Scientist: An exposed phenylalanine sits on a loop of this target, a hemerythrin-like domain-containing protein from Alphaproteobacteria, beside arginine-rich helical surface.

The target sequence is MMAISIQSKGFDMSNLTVSDVGVERFNKDHQRLLFYIEEFTRLSARFRLRTPFPDEWDQMDGIFVRLEKYTRVHFKEEEQAMAKRGYPTLPDHHAQHQQLINVLADLRLKVKRREFQAIGAVKSFLQEWITNHINHTDTQYGPYFKTETSRLSPQGRSESLSRFNRI

The starting nanobody is QVQLAETGGGLVQPGGARTLSCAASESILPKYNVGWYRQAPGKPRELVAEISKRGFLYYGDSLKGRFTISRDNAANTVNLQMNNLAPEDTALYYCNALEILSDDPREYWGQGTQVTVSS

Computed backbone of the complex, before any changes:
């Protein structure tokens, strides 16, 4: 009798990627968010063939609770850091964050109510919207987190000098 | 490396019974959801029955009442009792063990055991 293990294939977690946004602590936060999204995706992949067991519904809710909490803290920290650096379109960025949080809260309610038909919509939202926000909106703030550039004088000094650099 | 092994297949008369057994090379089955799948020639693989690590049960709609999945903790196996077999139950039967909520998710498949219901 021959048995074959497929352990090396597991669930495919390599399909989701996010861009380097230029701030390492936020890159680490984004990797944690991806981890929760992939965890939900792996669990929910079984539900093409059957409805979730009760403990699987509870597990999906647990993933959502952790995702929502982590996302709220992460967005707050991003916005505070962006404000410190004078990011010019922070209000637009905040509006996207609020939209995401509201959708996450609504989707979590659907999972908590065990609305089976919503699982596909949850998967699509988690995989596409959050990663697209990181890849297309968060990447815009990176240049504002680099080292402070030399201050240009109103008198039009061509050298990147300030009186502070001479001292 | 974990390996799953199915036993109990073979030739059976219509109306007969069979118990398939799934064992693992390591003592993992109590911690896994374990399912029996089958695939007949020219048909897609279908989920026959599944027992969760916490004991929740699933049976395919067309098979309810004839098949029973259970864990045998003393034997470290998951068994599929099949009663009142008919030619349409002829298929290759596979064991699947799945853990997806750990930091290191795992899925294992056996090679399958053939069940053939003669006419």
């Amino acid at each position: 009798m021959m048995a074959i293990s497929i352990q090396s294939k597991g669930f495919d977690m390599s399909n989701l990627t996010v861009s380097d946004v230029g701030v390492e602590r936020f890159n680490k936060d984004h990797q944690r968010l991806l981890f929760y999204i992939e965890e939900f995706t792996r669990l929910s992949a079984r539900f093409r063939l059957r409805t979730p067991f009760p403990d699987e519904w509870d597990q999906m809710d647990g993933i959502f609770v952790r995702l929502e909490k982590y996302t709220r803290v992460h967005f707050k920290e991003e916005e505070q850091a962006m404000a410190k650096r004078g990011y010019p379109t922070l209000p637009d960025h905040h509006a996207q964050h609020q939209q995401l949080i509201n959708v996450l809260a609504d989707l979590r309610l659907k999972v908590k109510r065990r609305e089976f038909q919503a699982i596909g919509a949850v998967k699509s939202f988690l995989q596409e919207w959050i990663t697209n926000h990181i890849n297309h909106t968060d990447t815009q703030y990176g240049p504002y987190f680099k080292t402070e550039t030399s201050r240009l004088s109103p008198q039009g000094r061509s050298e990147s000098l300030s009186r502070f650099n001479r001292i | 490396q974990v390996q799953l092994a199915e036993t109990g297949g073979g030739l059976v008369q219509p109306g007969g019974a069979r118990t398939l057994s799934c064992a693992a090379s390591e003592s993992i089955l109590p911690k896994y959801n374990v399912g029996w799948y089958r695939q007949a020639p020219g048909k897609p693989r279908e989920l026959v029955a599944e027992i969760s690590k916490r004991g929740f049960l699933y049976y395919g709609d067309s098979l309810k009442g004839r098949f029973t999945i259970s864990r045998d903790n003393a034997a470290n196996t998951v068994n599929l009792q099949m009663n009142n077999l008919a030619p349409e139950d002829t298929a290759l039967y596979y064991c699947n063990a799945l853990e997806i909520l750990s930091d290191d998710p795992r899925e294992y498949w056996g090679q399958g055991t053939q069940v053939t219901v003669s006419s």

With each chain numbered sequentially, where do they meet?

Colleague: The binder's CDR2 surrounds that residue, the target's Phe53, while CDR3 lies against its Arg42, Leu43 and Arg46. All structures and outcomes here are computed, and none is confirmed by experiment.

Scientist: Does changing the binder's glutamate 50 to aspartate, leucine 101 to threonine and tyrosine 108 to phenylalanine weaken its hold?

Colleague: Yes, the predicted hold is reduced. Glu50 forms salt bridges with the target's Arg46 and Arg50, Leu101 rests on its Leu43 and Gln59, and Tyr108 on its Gln7. The variant has no reliable pose, and no single replacement can be blamed.

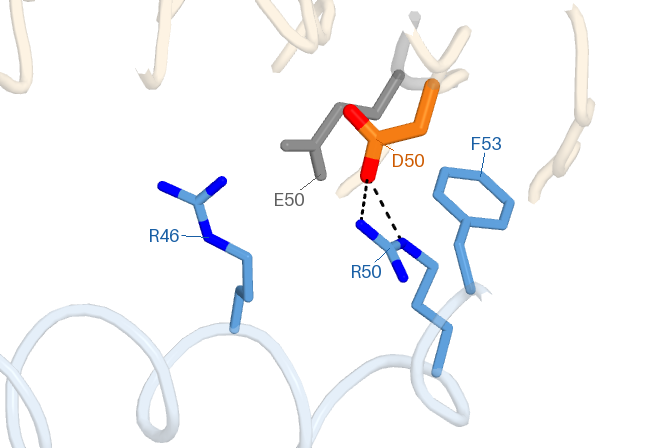
Glutamate 50 to aspartate near the target's Arg46, Arg50 and Phe53, with the old side chain gray, the new orange and target residues blue. Each close-up shows one of several predicted models, with close polar atoms joined by dashes; the text follows the consensus of the predictions, so the two can differ.

Scientist: Should tyrosine 58 to serine, leucine 98 to isoleucine and tyrosine 108 to leucine be avoided?

Colleague: As a set, yes: predicted binding drops. Tyr58 lies against the target's Arg50 and Phe53, Leu98 against Arg46, and Tyr108 against Gln7. The new placement is uncertain, but losing the ring beside Phe53 may contribute.

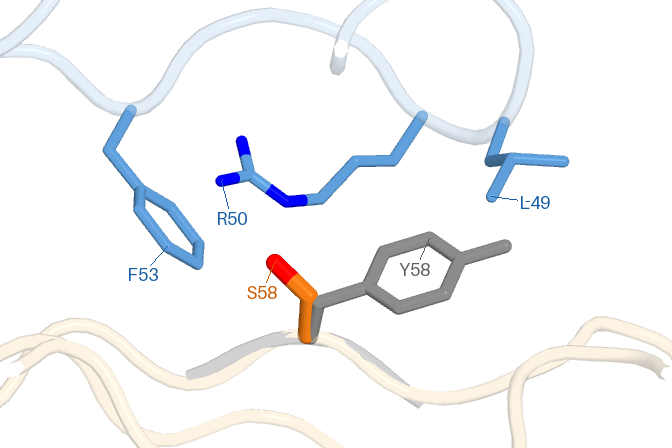
Tyrosine 58 to serine, overlaid on the earlier pose near the target's Leu49, Arg50 and Phe53.

Scientist: Does the design with the binder's lysine 53 to arginine bind more tightly than the current lead?

Colleague: No, less tightly, by prediction. The lysine only grazes the target's Gln59, and arginine keeps the charge, so the contacts don't explain why this design finds no dependable pose.

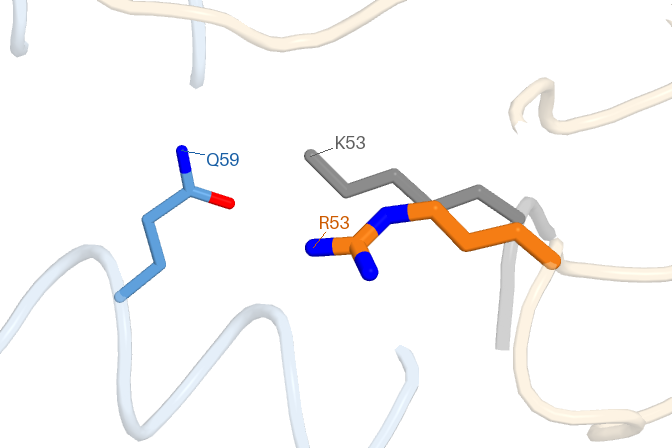
Lysine 53 to arginine near the target's Gln59.

Scientist: Does the binder's arginine 54 to tyrosine loosen the grip?

Colleague: Yes, the modelled grip is far weaker. Arg54 rests against the target's Asp55, while the tyrosine design cannot be placed with confidence. Positive charge may suit that acidic neighbor.

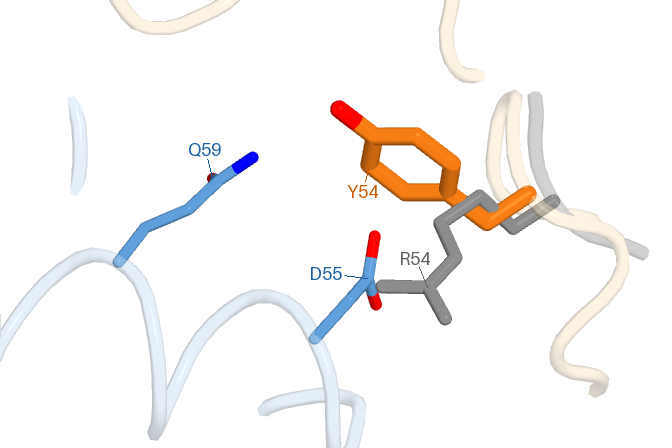
Arginine 54 to tyrosine near the target's Asp55 and Gln59.

Scientist: Is serine 52 to lysine one to avoid?

Colleague: Yes, computed binding falls. The binder's Ser52 sits against the target's Phe53, where a long side chain may not fit, though no trustworthy pose shows this.

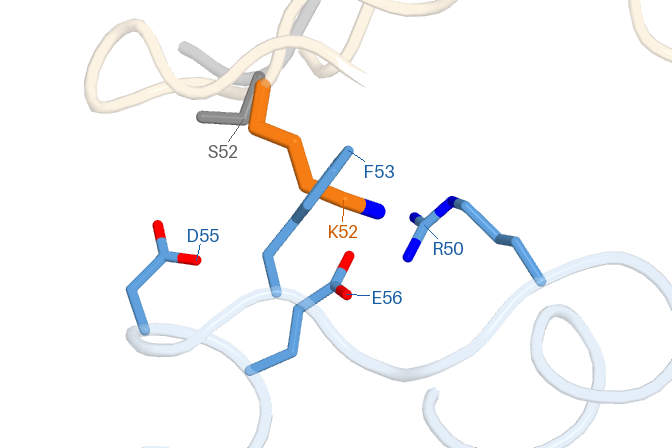
Serine 52 to lysine, overlaid on the earlier pose near the target's Arg50, Phe53, Asp55 and Glu56.

Scientist: Does serine 102 to aspartate give tighter binding than the current lead?

Colleague: Yes, it is predicted to bind more tightly and becomes the lead. Ser102 has no consistent contact, and aspartate only brushes the target's Phe35, Glu39 and Arg42. However, the binder's Ile100 gains a backbone hydrogen bond to Arg42 and packing on Arg46, and Leu101 reaches Glu39. The benefit may come from how CDR3 settles.

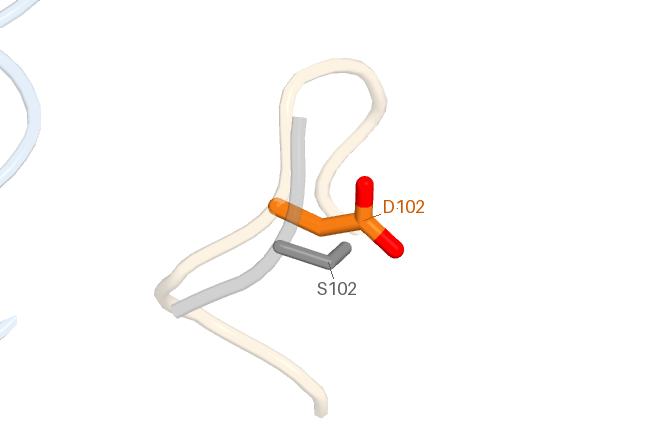
Serine 102 to aspartate, with no target residue close enough to draw.

Scientist: Do isoleucine 100 to methionine, proline 105 to valine and glutamate 107 to tyrosine reduce the hold?

Colleague: No, the predicted hold becomes far firmer, and all three carry forward. The pose shifts. Ile100 lay on the target's Arg42, Leu43 and Arg46, whereas Met100 reaches Asp55, Glu56 and Gln59. Pro105 touched Arg42, while Val105 also packs on Glu39, Leu43 and Gln59 and makes a backbone hydrogen bond to Arg42. Unlike proline, valine has a backbone NH to offer.

Tyr107 lies on the target's Phe11 and Arg42, where glutamate had only glancing contacts nearby. The binder's Glu50 loses its salt bridge to Arg46, but its framework gains contacts with Gly10 and Phe11. Broader packing probably outweighs the losses, though the credit belongs to the set.

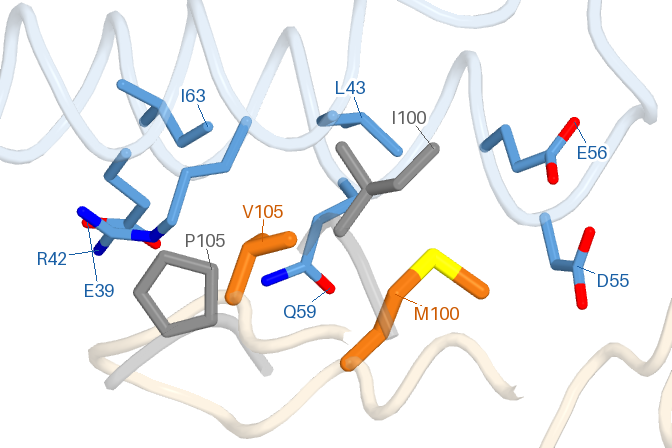
Isoleucine 100 to methionine and proline 105 to valine, with the old binder overlaid on the new pose, near the target's Glu39, Arg42, Leu43, Glu56 and Gln59.

Scientist: Should glutamate 50 to lysine, leucine 98 to arginine and tyrosine 107 to phenylalanine be avoided?

Colleague: Together, yes: expected binding drops sharply, and the binder sits differently. Glu50 paired with the target's Arg50 and Leu98 packed on Leu43, Arg46 and Glu56, but Lys50 and Arg98 both pair with its Glu38. Residue 107 leaves Phe11 and Arg42 for Lys28 and Gln31. Added positive charge plausibly suits the arginine-rich site poorly.

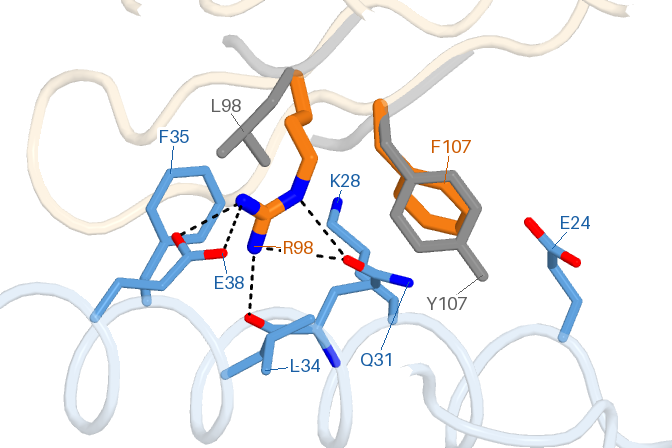
Tyrosine 107 to phenylalanine and leucine 98 to arginine, with the old binder overlaid on the new pose, near the target's Lys28, Gln31, Phe35 and Glu38.

Scientist: With serine 52 to tyrosine, leucine 57 to threonine and aspartate 103 to glutamate, is binding tighter than the current lead's?

Colleague: No, it is predicted to be far looser, in a different pose. Tyr52 keeps serine's contact with the target's Phe53 and adds hydrogen bonds to Arg46 and Glu56. Residue 57 still skims Phe53, and the previously peripheral residue 103 pairs with the target's Lys69. New bonds need not make a better interface overall.

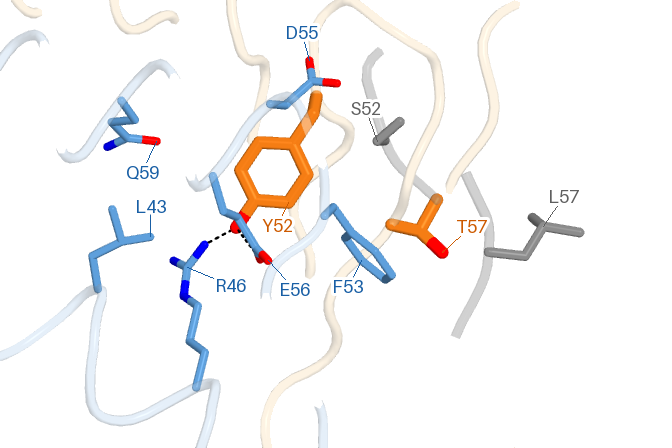
Serine 52 to tyrosine and leucine 57 to threonine near the target's Arg46, Phe53, Asp55 and Glu56.

Scientist: Does valine 105 to alanine weaken the hold?

Colleague: Yes, greatly, in the prediction, and no convincing pose remains. Val105 nestles among the target's Glu39, Arg42, Leu43 and Gln59. Alanine can make the same backbone bond, so valine's branched bulk probably matters.

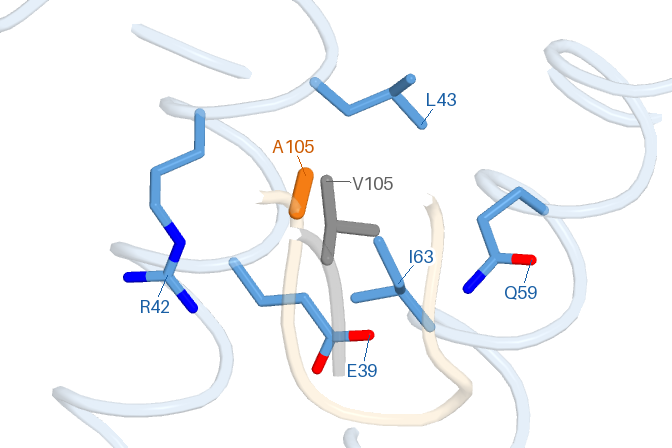
Valine 105 to alanine, overlaid on the earlier pose near the target's Glu39, Arg42, Leu43 and Gln59.

Scientist: Should phenylalanine 56 to leucine be avoided?

Colleague: Yes, modelled binding falls steeply. Both side chains touch the target's Phe53 and Pro54, but a flat ring may fit them better. Elsewhere, the binder's Glu50 regains its bridge to Arg46, while its Arg45 loses contact with Gly10.

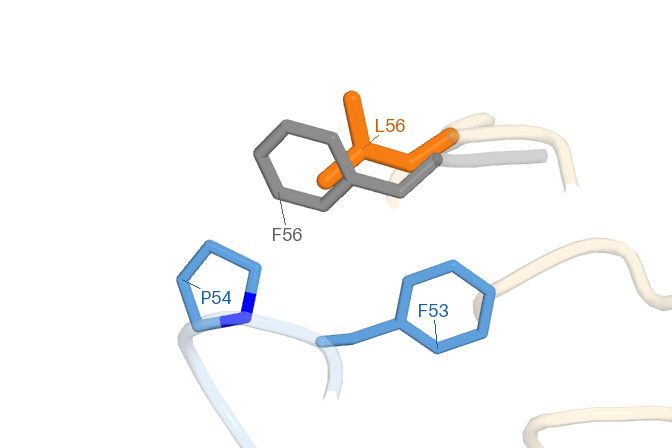
Phenylalanine 56 to leucine near the target's Phe53 and Pro54.

Scientist: Do asparagine 33 to tyrosine, serine 52 to tryptophan and asparagine 96 to isoleucine tighten binding over the current lead?

Colleague: No, predicted binding is much weaker, with no settled pose. Asn33 and Asn96 hydrogen-bond to the target's Glu56 and Arg46 respectively, and Ser52 adjoins Phe53. Lost polar contacts or crowding could be responsible.

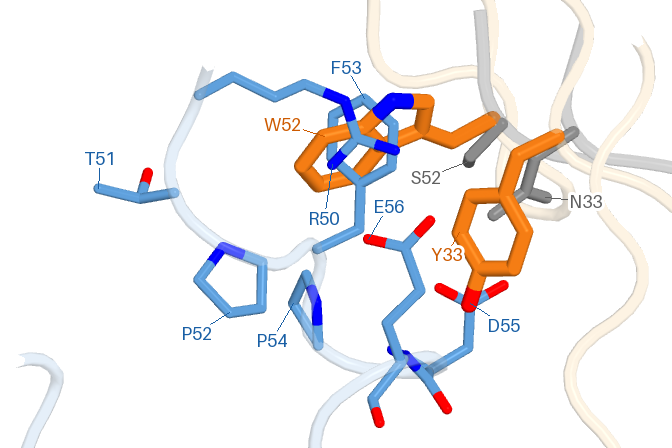
Asparagine 33 to tyrosine and serine 52 to tryptophan, overlaid on the earlier pose near the target's Phe53, Asp55 and Glu56.

Scientist: Does serine 52 to asparagine reduce the hold?

Colleague: Yes, the computed hold is greatly reduced, and the placement becomes unreliable. Every larger residue tried here, alone or in combination, fares worse, suggesting that the spot beside the target's Phe53 suits something small.

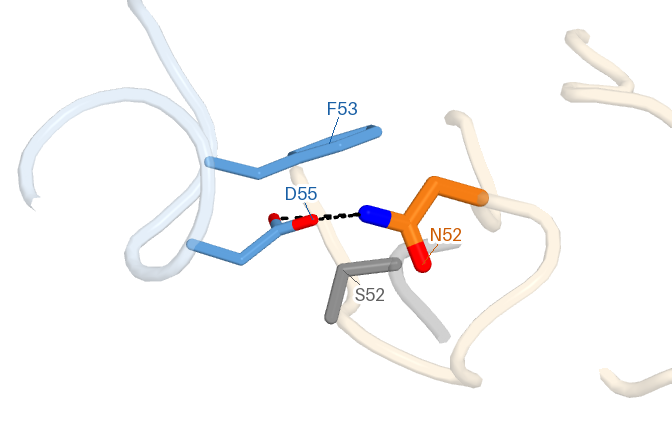
Serine 52 to asparagine near the target's Phe53 and Asp55.

Scientist: Should glutamate 50 to aspartate, phenylalanine 56 to tyrosine and glutamate 99 to leucine be avoided?

Colleague: No, they boost predicted binding and enter the current lead. Asp50 keeps the salt bridge to the target's Arg50 and the packing on Phe53, and the shorter acid no longer crowds the like-charged Glu56. Tyr56 keeps a ring on Phe53 and Pro54, and neither residue at 99 makes steady contact. Easing repulsion may help, but nothing isolates it, and Asp50 also appeared in an earlier, weaker combination.

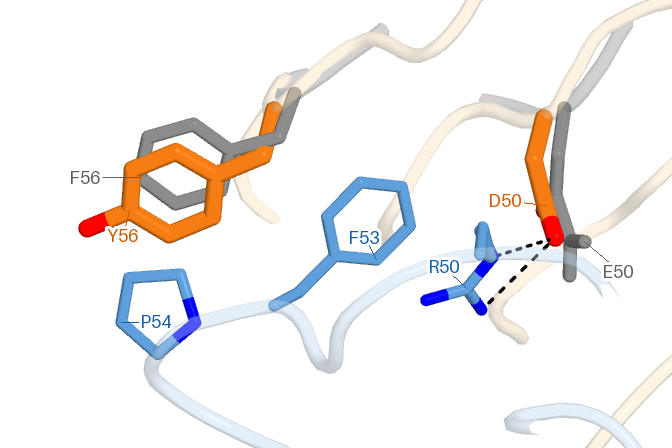
Glutamate 50 to aspartate and phenylalanine 56 to tyrosine near the target's Arg50, Phe53 and Pro54.

Scientist: Do leucine 57 to proline, aspartate 103 to tyrosine and aspartate 104 to arginine give tighter binding than the current lead?

Colleague: No, it is expected to be far weaker. Residue 57 still grazes the target's Phe53, and Tyr103 gains packing on Ile63 and Arg66. Arg104 stays on Phe35 but gives up aspartate's salt bridge to Arg42, and its backbone bond moves from Glu39 to Gln59. The binder's Leu101 and Asp102 also lose backbone bonds. Despite gains elsewhere, the charge reversal may unsettle CDR3.

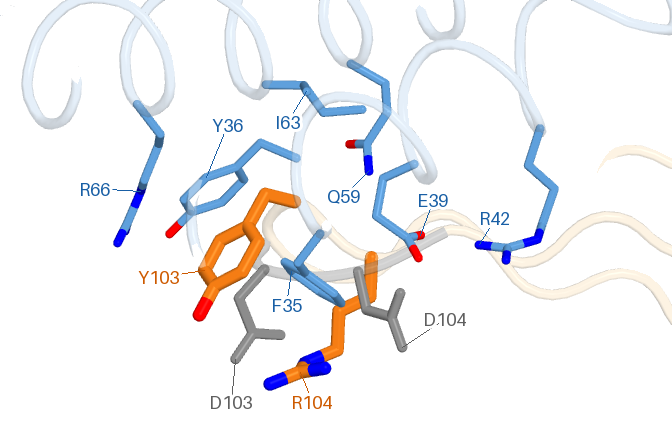
Aspartate 103 to tyrosine and aspartate 104 to arginine near the target's Phe35, Glu39, Arg42, Ile63 and Arg66.

Scientist: Which design is best overall?

Colleague: The one carrying Asp50, Tyr56, Leu99, Met100, Asp102, Val105 and Tyr107. Its modelled interface is confident, and its predicted binding far exceeds the start's.

Its sequence is QVQLAETGGGLVQPGGARTLSCAASESILPKYNVGWYRQAPGKPRELVADISKRGYLYYGDSLKGRFTISRDNAANTVNLQMNNLAPEDTALYYCNALLMLDDDVRYYWGQGTQVTVSS

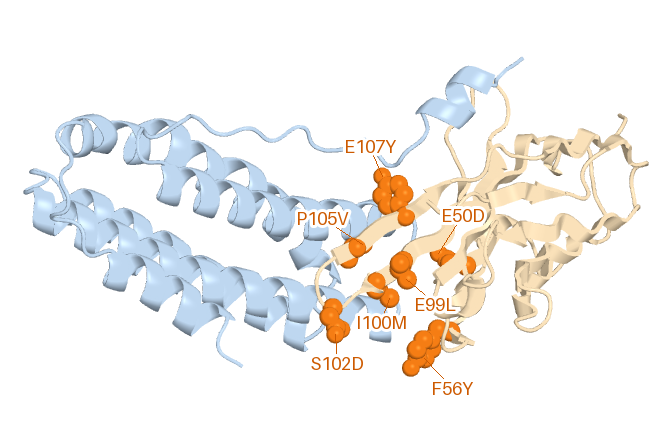
The final complex, with the target pale blue, the binder pale orange and side chains that differ from the start as orange spheres.

Scientist: What does this target want from a binder?

Colleague: The predictions favor aromatic rings at binder positions 56 and 58, with a small serine at 52, around the target's Phe53. They favor acids at 50 and 104, facing its Arg50 and Arg42. In CDR3, they favor Leu98, Met100 and especially Val105 against the helices, Tyr107 on the target's Phe11, and Asp102, whose backbone bonds to its Arg66.

They disfavor enlarging 52, shrinking 105, losing the ring at 56, and replacing Lys53 with arginine or Arg54 with tyrosine. Positive charge at 50, 98 or 104 also looks unfavorable, though that evidence comes only from combined replacements.